Burying a greasy side chain against a protein is favorable, but burying a polar group costs it the water it was bonded to. The site on this target, an arsenate reductase-like protein from Leadbetterella byssophila, posed both problems at once. Its mostly helical surface mixed leucine, isoleucine and alanine with threonine, glutamine and lysine, and a 117-residue nanobody had to fit against that mixture.

Target sequence, possibly a single domain of the protein: MDTVKIYGIPNCDTVKKAITYLKDNQVPYIFHNFKTDGISPEKLKEWFETFGFNKVVNKSSSTYRALEDKSLVETPESAIKILQATPSMIKRPILENGNNKRIGFKKEEYDELFLK

Starting nanobody: QVQLAESGGGLVQPGGSLRLSCSASGGIERVLREGWYRQAPGKQRELVASIIIILGGETNYADSVKGRFTISRDNVEKRVYLEMNNLKPEDTAVYYCNAITLYGNYWGQGTQVTVSS

Backbone model:
């Protein structure tokens, strides 16, 4: 059986929409909660390569605006520790279905994966 | 080498209180976030409380401990505390302090907290 992994923070509206989509389409999934489960440096590096560094780091977040030293998230090496310390700066959800990966929730992109 | 050490664990009656302390040796620098985790026998380690230094000391708590536990930090001594009030048998676990810095992610060895009548 194929198992979808979805990464995010509970109570985030976009994450809720993605989970609702998966439930409505009877797609089994495992939820990875950034706040309680953490996130490995290796997974973050993989996402930087897959989606692009500037797409993974959510510079629109209130968390990003609160950083006094924004240079800490200008390189992948320093940003890993910042994202681990405050995962609300990670663009979410991230969905993985084998080698198929999506960032954010767009119904059309999920339809490509889960509908014929 | 940075080493974290917890203290303040022990045996306490239900409804009692404990204060955990975490100290660092080896010169901890550029701290981003500190926190307390716990692990009960047969269960996965879970976040109890965190304090996010780079966000002005913003705190977070697990729902199961809100209103009973308080995390705080002495920024001069670089000590982190967990005040635990109205303890319940469900709070029985090994408690670990954690510090995420620009240079590493560090864990203490743990201190046992047992809540039993």
């Amino acid at each position: 059986m194929d198992t979808v992994k979805i990464y995010g923070i509970p109570n985030c509206d976009t994450v809720k929409k993605a989970i609702t989509y998966l439930k409505d389409n009877q797609v089994p999934y495992i939820f990875h909660n950034f706040k309680t489960d953490g996130i490995s440096p290796e997974k973050l590096k993989e996402w930087f390569e897959t989606f692009g560094f500037n797409k993974v780091v959510n510079k629109s977040s209130s968390t990003y605006r609160a950083l006094e030293d924004k240079s800490l998230v200008e390189t992948p090496e320093s940003a890993i520790k910042i994202l681990q310390a405050t995962p609300s700066m990670i663009k979410r959800p991230i969905l993985e279905n084998g080698n198929n990966k999506r960032i954010g929730f767009k119904k059309e992109e999920y339809d490509e994966l889960f509908l014929k | 080498q940075v080493q974290l050490a917890e203290s303040g664990g022990g045996l306490v009656q239900p409804g009692g209180s404990l204060r955990l302390s975490c100290s660092a040796s080896g010169g901890i620098e550029r701290v981003l976030r500190e926190g307390w985790y716990r692990q009960a026998p047969g269960k996965q380690r879970e976040l109890v409380a965190s304090i996010i230094i780079i966000l002005g000391g913003e705190t977070n708590y697990a729902d199961s401990v809100k209103g009973r536990f308080t995390i705080s930090r002495d920024n001069v001594e670089k000590r982190v505390y967990l005040e635990m009030n109205n303890l319940k048998p469900e709070d029985t676990a090994v408690y670990y302090c954690n510090a995420i810095t620009l240079y590493g992610n560090y864990w203490g060895q743990g201190t046992q907290v047992t809540v039993s009548s």

All structures and outcomes here were computational predictions, and no binding was measured in the laboratory. Numbering runs sequentially along each chain rather than following an antibody scheme. Every mutation was in the nanobody, whose binding loops are CDR1, CDR2 and CDR3, and each step began from the running best, initially the starting design.

## Step 1: I100L

I100, in CDR3, lay against the target's Q84 and A85. With leucine in its place, the design scored about level with the running best, and the mutation was not kept. L100 retained both contacts and reached target K81, while the nanobody's R33 gained a hydrogen bond to the backbone of Q84. These isomers differ only in where they branch, and the extra contacts brought no clear advantage.

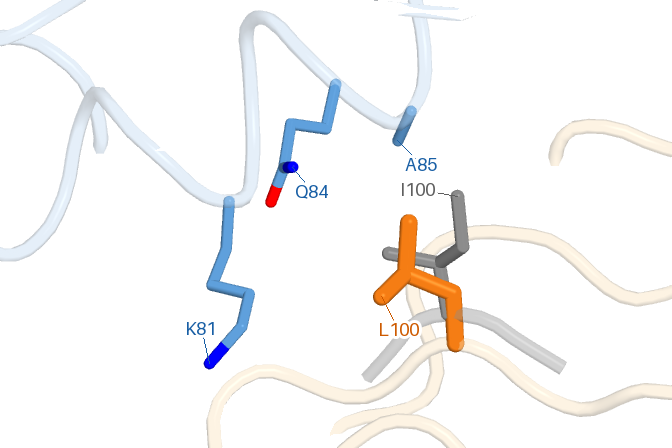
I100L is shown near target K81, Q84 and A85, with the old side chain gray, the new one orange and target residues blue. Throughout, dashed lines are the polar contacts of just the one model drawn; the text goes by what most predictions agree on, which may be fewer bonds.

## Step 2: R33W/I52L/L102G

R33 in CDR1 rested on target A85, I52 in CDR2 grazed that same alanine, and L102 in CDR3 covered target L72. The modelled interface deteriorated, leaving no reliable placement for the nanobody. Glycine gave up a hydrophobic side chain and tryptophan replaced a flexible charge with rigid rings, but neither could be singled out.

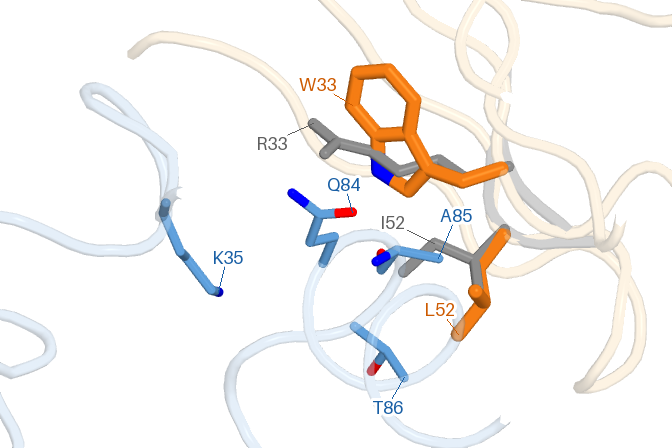
R33W and I52L are overlaid on the earlier design's pose, near target K35, Q84, A85 and T86.

## Step 3: I54Y

In CDR2, I54 made hydrophobic contact with the target's L67 and I82. The tyrosine variant scored below the running best, and its position on the target was uncertain. An aromatic ring is a reasonable partner for such residues, so the earlier contacts did not explain the loss. Its flatter, longer shape may have fitted poorly with the surrounding nanobody side chains as they then stood.

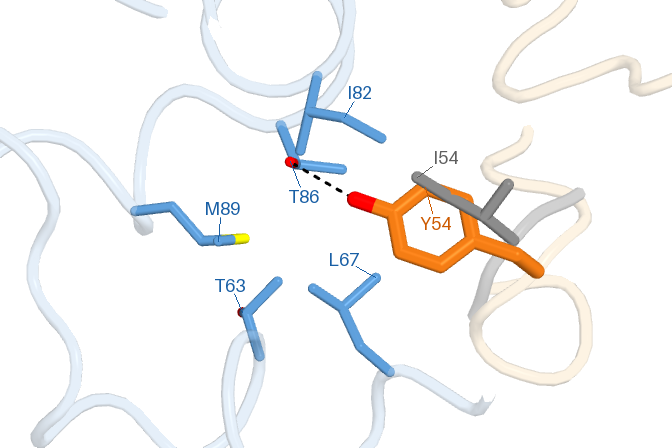
I54Y is shown with target T63, L67, I82, T86 and M89.

## Step 4: R30F/I52V/G104E

All three original residues were at the fringe of the interface: R30 in CDR1 brushed target L72, I52 brushed A85, and G104 in CDR3 brushed K81. This combination fell below the running best and gave no trustworthy complex. Replacing glycine can restrict a loop's backbone, and losing arginine while adding glutamate shifts the charge, though the cause remained unresolved.

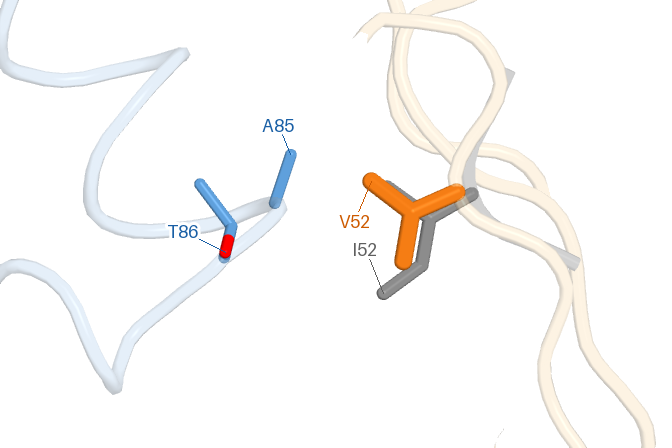
I52V is shown beside target A85 and T86.

## Step 5: I52V

Here I52, with its faint contact to target A85, was shortened by one carbon on its own. The score was essentially unchanged, and the running best stayed. V52 lightly touched both A85 and T86. Since valine alone was tolerated, the loss in step 4 probably involved R30F, G104E or an interaction among the mutations.

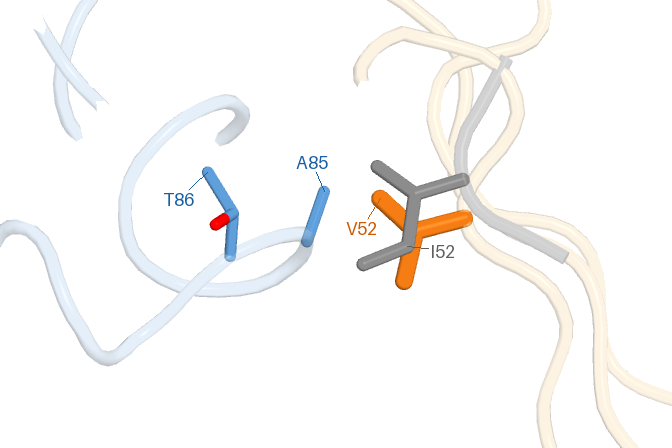
The single mutation I52V is drawn with target A85 and T86.

## Step 6: R33I/I52V/L55R

R33 sat against target A85, I52 skimmed it, and L55 in CDR2 nestled against T63 and A66. The variant scored lower, with no dependable binding geometry. Suspicion fell on the mutations other than the tolerated I52V. One removed a hydrogen-bond donor, and the other put a charge where leucine had met small, uncharged side chains.

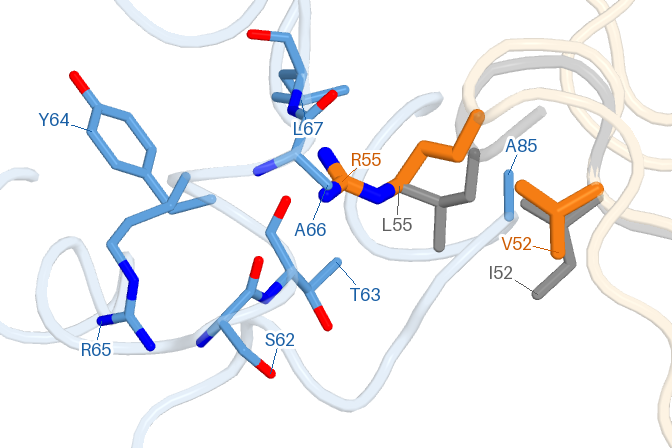
L55R and I52V are superimposed on the earlier design's pose, with target residues including T63, A66, L67 and A85.

## Step 7: I28L

I28, in CDR1, had no persistent contact with the target. Exchanging it for leucine left the modelled interface about as good as before, and the mutation was set aside. L28 made no lasting contact either, as might be expected of a conservative swap away from the interface.

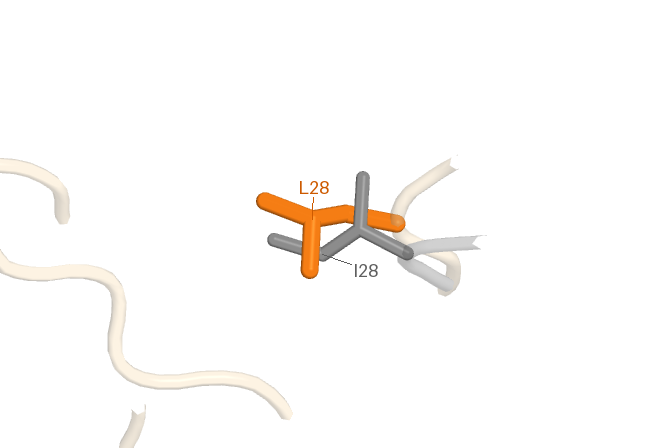
I28L is shown with no target residue near enough to draw.

## Step 8: L32Y/L55Y/I100F

Three aliphatic residues became aromatic. L32 in CDR1 had lain across the target's K81, I82 and A85, L55 against T63 and A66, and I100 against Q84 and A85. The interface deteriorated in the model, and no convincing arrangement emerged. Several larger rings may have been too much for this helical surface, although their separate effects were unknown.

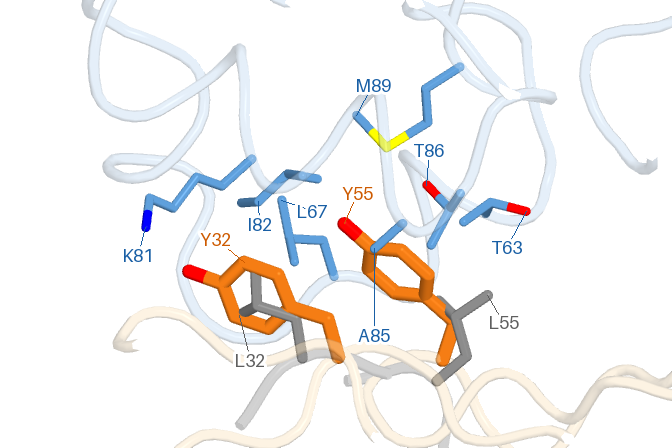
L55Y and L32Y are shown with target residues including T63, L67, K81, I82 and A85.

## Step 9: I52T/T101G/L102H

I52 had only slight contact with target A85, as did T101 in CDR3 with K81, whereas L102 sat firmly on L72. The result scored below the running best and could not be placed with confidence. Two hydrophobic side chains had become more polar, and glycine may have loosened CDR3. As in step 2, losing the leucine opposite L72 was a plausible but unproven contributor.

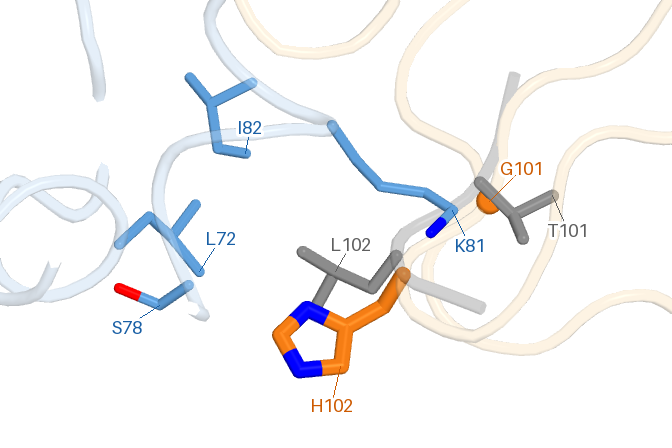
L102H and T101G appear with target L72, S78, K81 and I82.

## Step 10: L55Y/I100L/T101N

L55 had contacted target T63 and A66, I100 had contacted Q84 and A85, and T101 had just reached K81. With these three mutations the modelled interface worsened and the docking became uncertain. I100L had been harmless alone, which pointed toward L55Y or T101N. Tyrosine at 55 had now appeared in two lower-scoring variants, but never by itself.

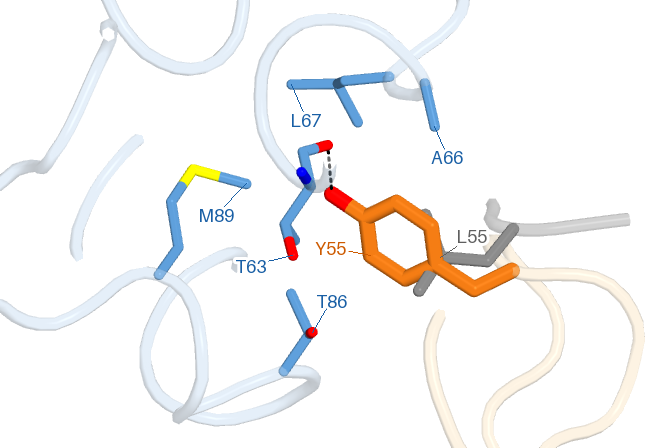
L55Y is drawn among target T63, A66, L67, T86 and M89.

## Step 11: I52D/L55V/G104A

I52 and G104 made glancing contacts with target A85 and K81, respectively, while L55 leaned on T63 and A66. The running best scored above this variant, which had no well-defined bound position. Aspartate beside alanine could have lost water without finding a polar partner, and valine might have fallen short of leucine's reach. An effect of alanine on the CDR3 backbone was also possible.

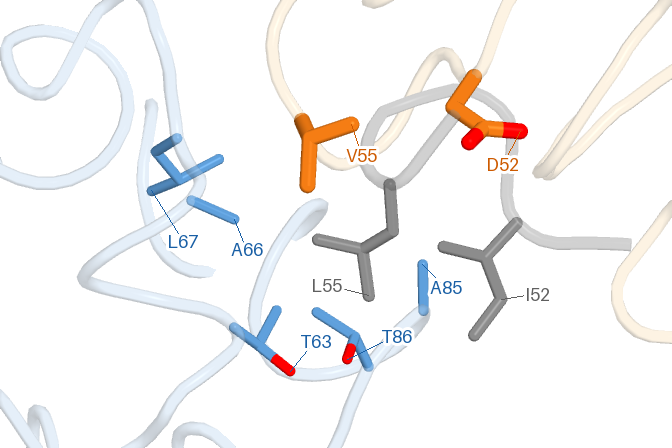
L55V and I52D are shown near target T63, A66, L67, A85 and T86.

## Step 12: I100T/T101W/Y103F

These mutations all lay in CDR3, where I100 met target Q84 and A85, and T101 and Y103 both grazed K81. The score dropped, and the prediction offered no credible complex. Threonine reduced the nonpolar surface at 100, tryptophan added bulk next door and phenylalanine removed a hydroxyl, so several explanations remained open.

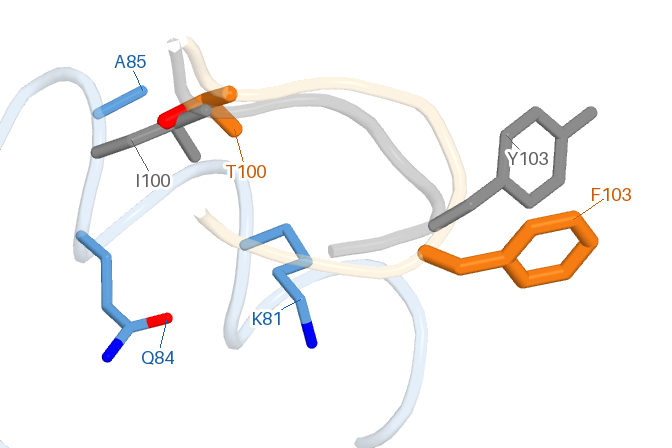
I100T and Y103F are laid onto the earlier design's pose, beside target K81, Q84 and A85.

## Step 13: I100V

Valine alone replaced I100, trimming one carbon from the side chain that faced target Q84 and A85. This design scored below the running best, and its placement was unreliable. Leucine had been tolerated here, so the position seemed to need the reach or hydrophobic volume of the larger isomers more than a particular branching pattern.

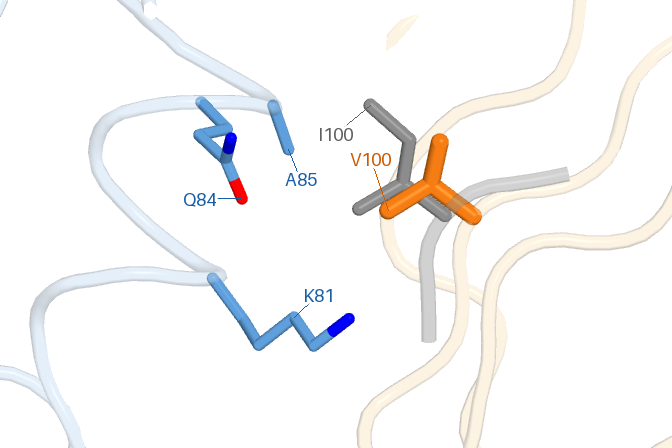
I100V is shown against target K81, Q84 and A85.

## Step 14: I52V/I54Y/I100L

Three previously tested mutations came together. I52 had skimmed target A85, I54 had rested on L67 and I82, and I100 had met Q84 and A85. The modelled interface improved greatly, and this design became the running best with all three mutations carried forward.

V52 now sat against target T86. Y54 kept the contacts with L67 and I82 and also met T86, forming a hydrogen bond to it, while L100 touched K81, Q84 and A85. Elsewhere on the nanobody, R33 hydrogen-bonded to the backbone of Q84, as in step 1, E58 formed a salt bridge with target K35, and framework residue N60 settled against that lysine.

Tyrosine suited this patch chemically, offering a ring to the hydrophobic residues and hydrogen bonding to the threonine. Yet alone it had scored lower, and the other two mutations had each been neutral. Perhaps the smaller V52 made room for the ring, or L100 adjusted how the nanobody sat. The pairs were not tested on their own, so the credit belonged to the combination.

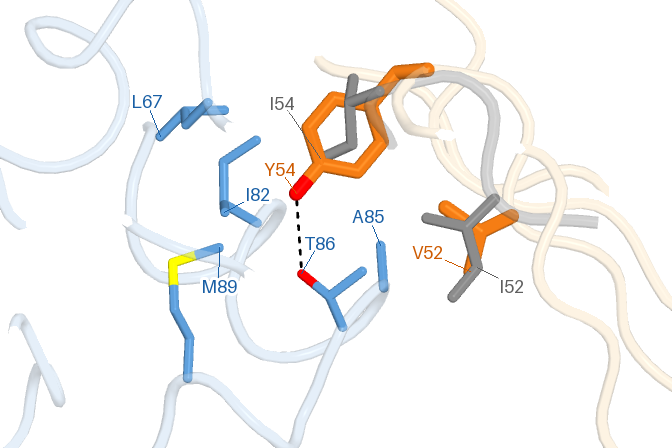
I54Y and I52V are shown with target L67, I82, A85, T86 and M89.

## Step 15: E29T

E29, in CDR1, made no consistent contact with the target. The threonine variant scored above the running best and replaced it. T29 made no consistent contact either, so direct interactions did not account for the gain. Removing a negative charge or altering the loop's preferred shape may have helped indirectly.

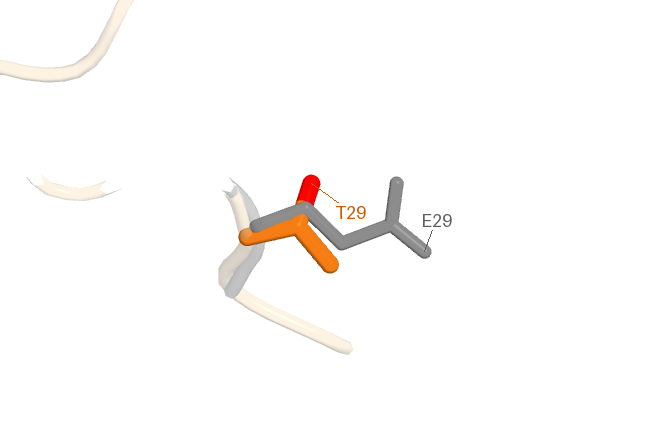
E29T is shown without target residues, none being close enough to draw.

## Step 16: R33W/T101D/G104D

R33 now both lay on target A85 and hydrogen-bonded to the backbone of Q84, while T101 and G104 lightly touched K81. The design scored far below the running best and lacked a reliable bound arrangement. Tryptophan may have been unable to reproduce arginine's hydrogen bond, and neighboring aspartates could have strained CDR3. Any attraction to K81 apparently failed to compensate.

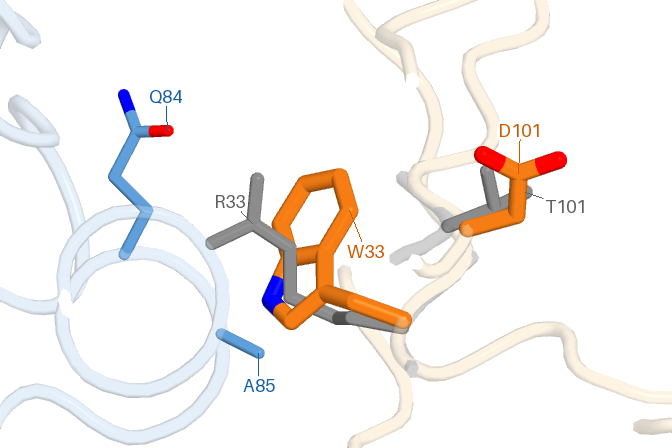
R33W and T101D are overlaid on the earlier design's pose, near target Q84 and A85.

## Step 17: L32W

L32 spanned the target's K81, I82 and A85, all on one helix. Tryptophan here caused a large deterioration of the modelled interface, with no convincing placement remaining. This single mutation suggested that the spot was too tight for a double ring, an interpretation also compatible with the loss in step 8, which included L32Y.

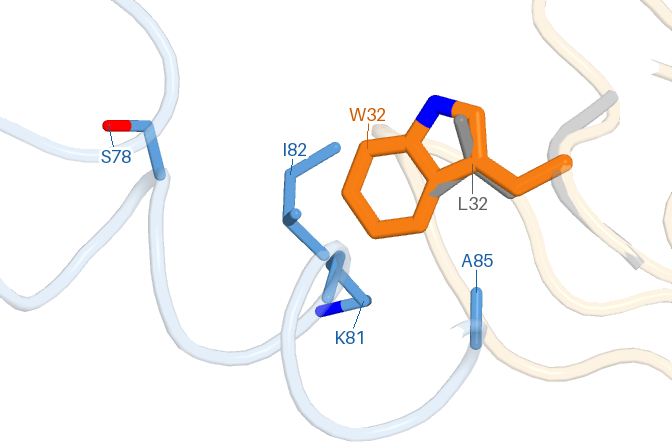
L32W is superimposed on the earlier design's pose, with target S78, K81, I82 and A85.

## Step 18: Y54W

Y54 contacted target L67, I82 and T86 and hydrogen-bonded to the last of these. With tryptophan, the score fell far below the running best and the binding geometry became uncertain. The wider ring system lacks tyrosine's hydroxyl and holds its own donor in a different place, so it probably matched neither the space nor the position of T86.

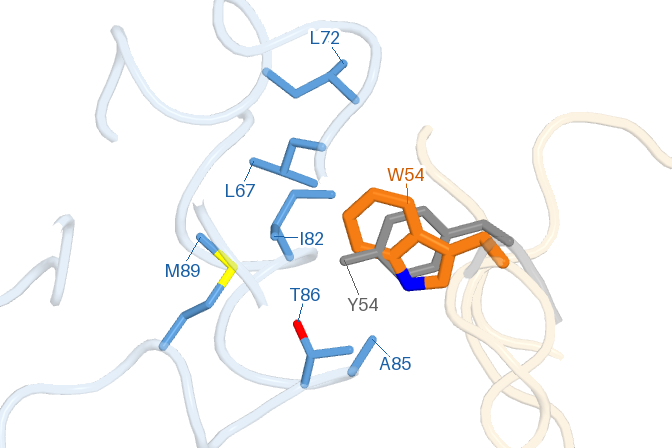
Y54W is drawn with target L67, L72, I82, A85, T86 and M89.

## What the predictions favor

The best design overall came from step 15 and carried E29T/I52V/I54Y/I100L. It scored far above the start, although its predicted interface was only moderately confident.

Final nanobody: QVQLAESGGGLVQPGGSLRLSCSASGGITRVLREGWYRQAPGKQRELVASIVIYLGGETNYADSVKGRFTISRDNVEKRVYLEMNNLKPEDTAVYYCNALTLYGNYWGQGTQVTVSS

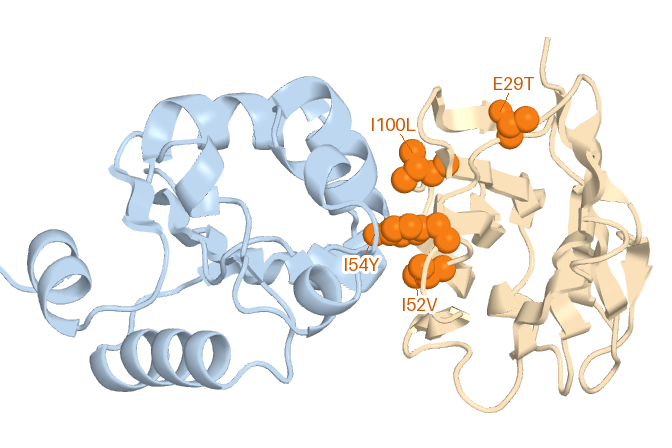
The final complex is shown with the target pale blue, the nanobody pale orange and the side chains that differ from the start as orange spheres.

The predictions favor medium-sized aliphatic side chains across much of this site: L32 against target K81, I82 and A85, L100 against Q84 and A85, L55 against T63 and A66, and L102 against L72. The evidence for the last two is weaker, because they were never mutated alone. Over target L67, I82 and T86, the preferred residue is tyrosine at 54, but only as tested alongside V52 and L100.

Polar groups complete the modelled interface. The nanobody's R33 bonds to the backbone of Q84, E58 pairs with target K35, and N60 bonds to that lysine's backbone, while framework L47 rests on target T36. Threonine is favored over glutamate at 29, despite making no steady contact.

The clearest things to avoid are tryptophan at 32 or 54 and shortening residue 100 to valine. Variants that replaced R33 or G104 also scored lower, always with other mutations present. For stronger predicted binding, this target favors closely sized hydrophobic side chains and well-placed polar partners, chosen together with their neighbors.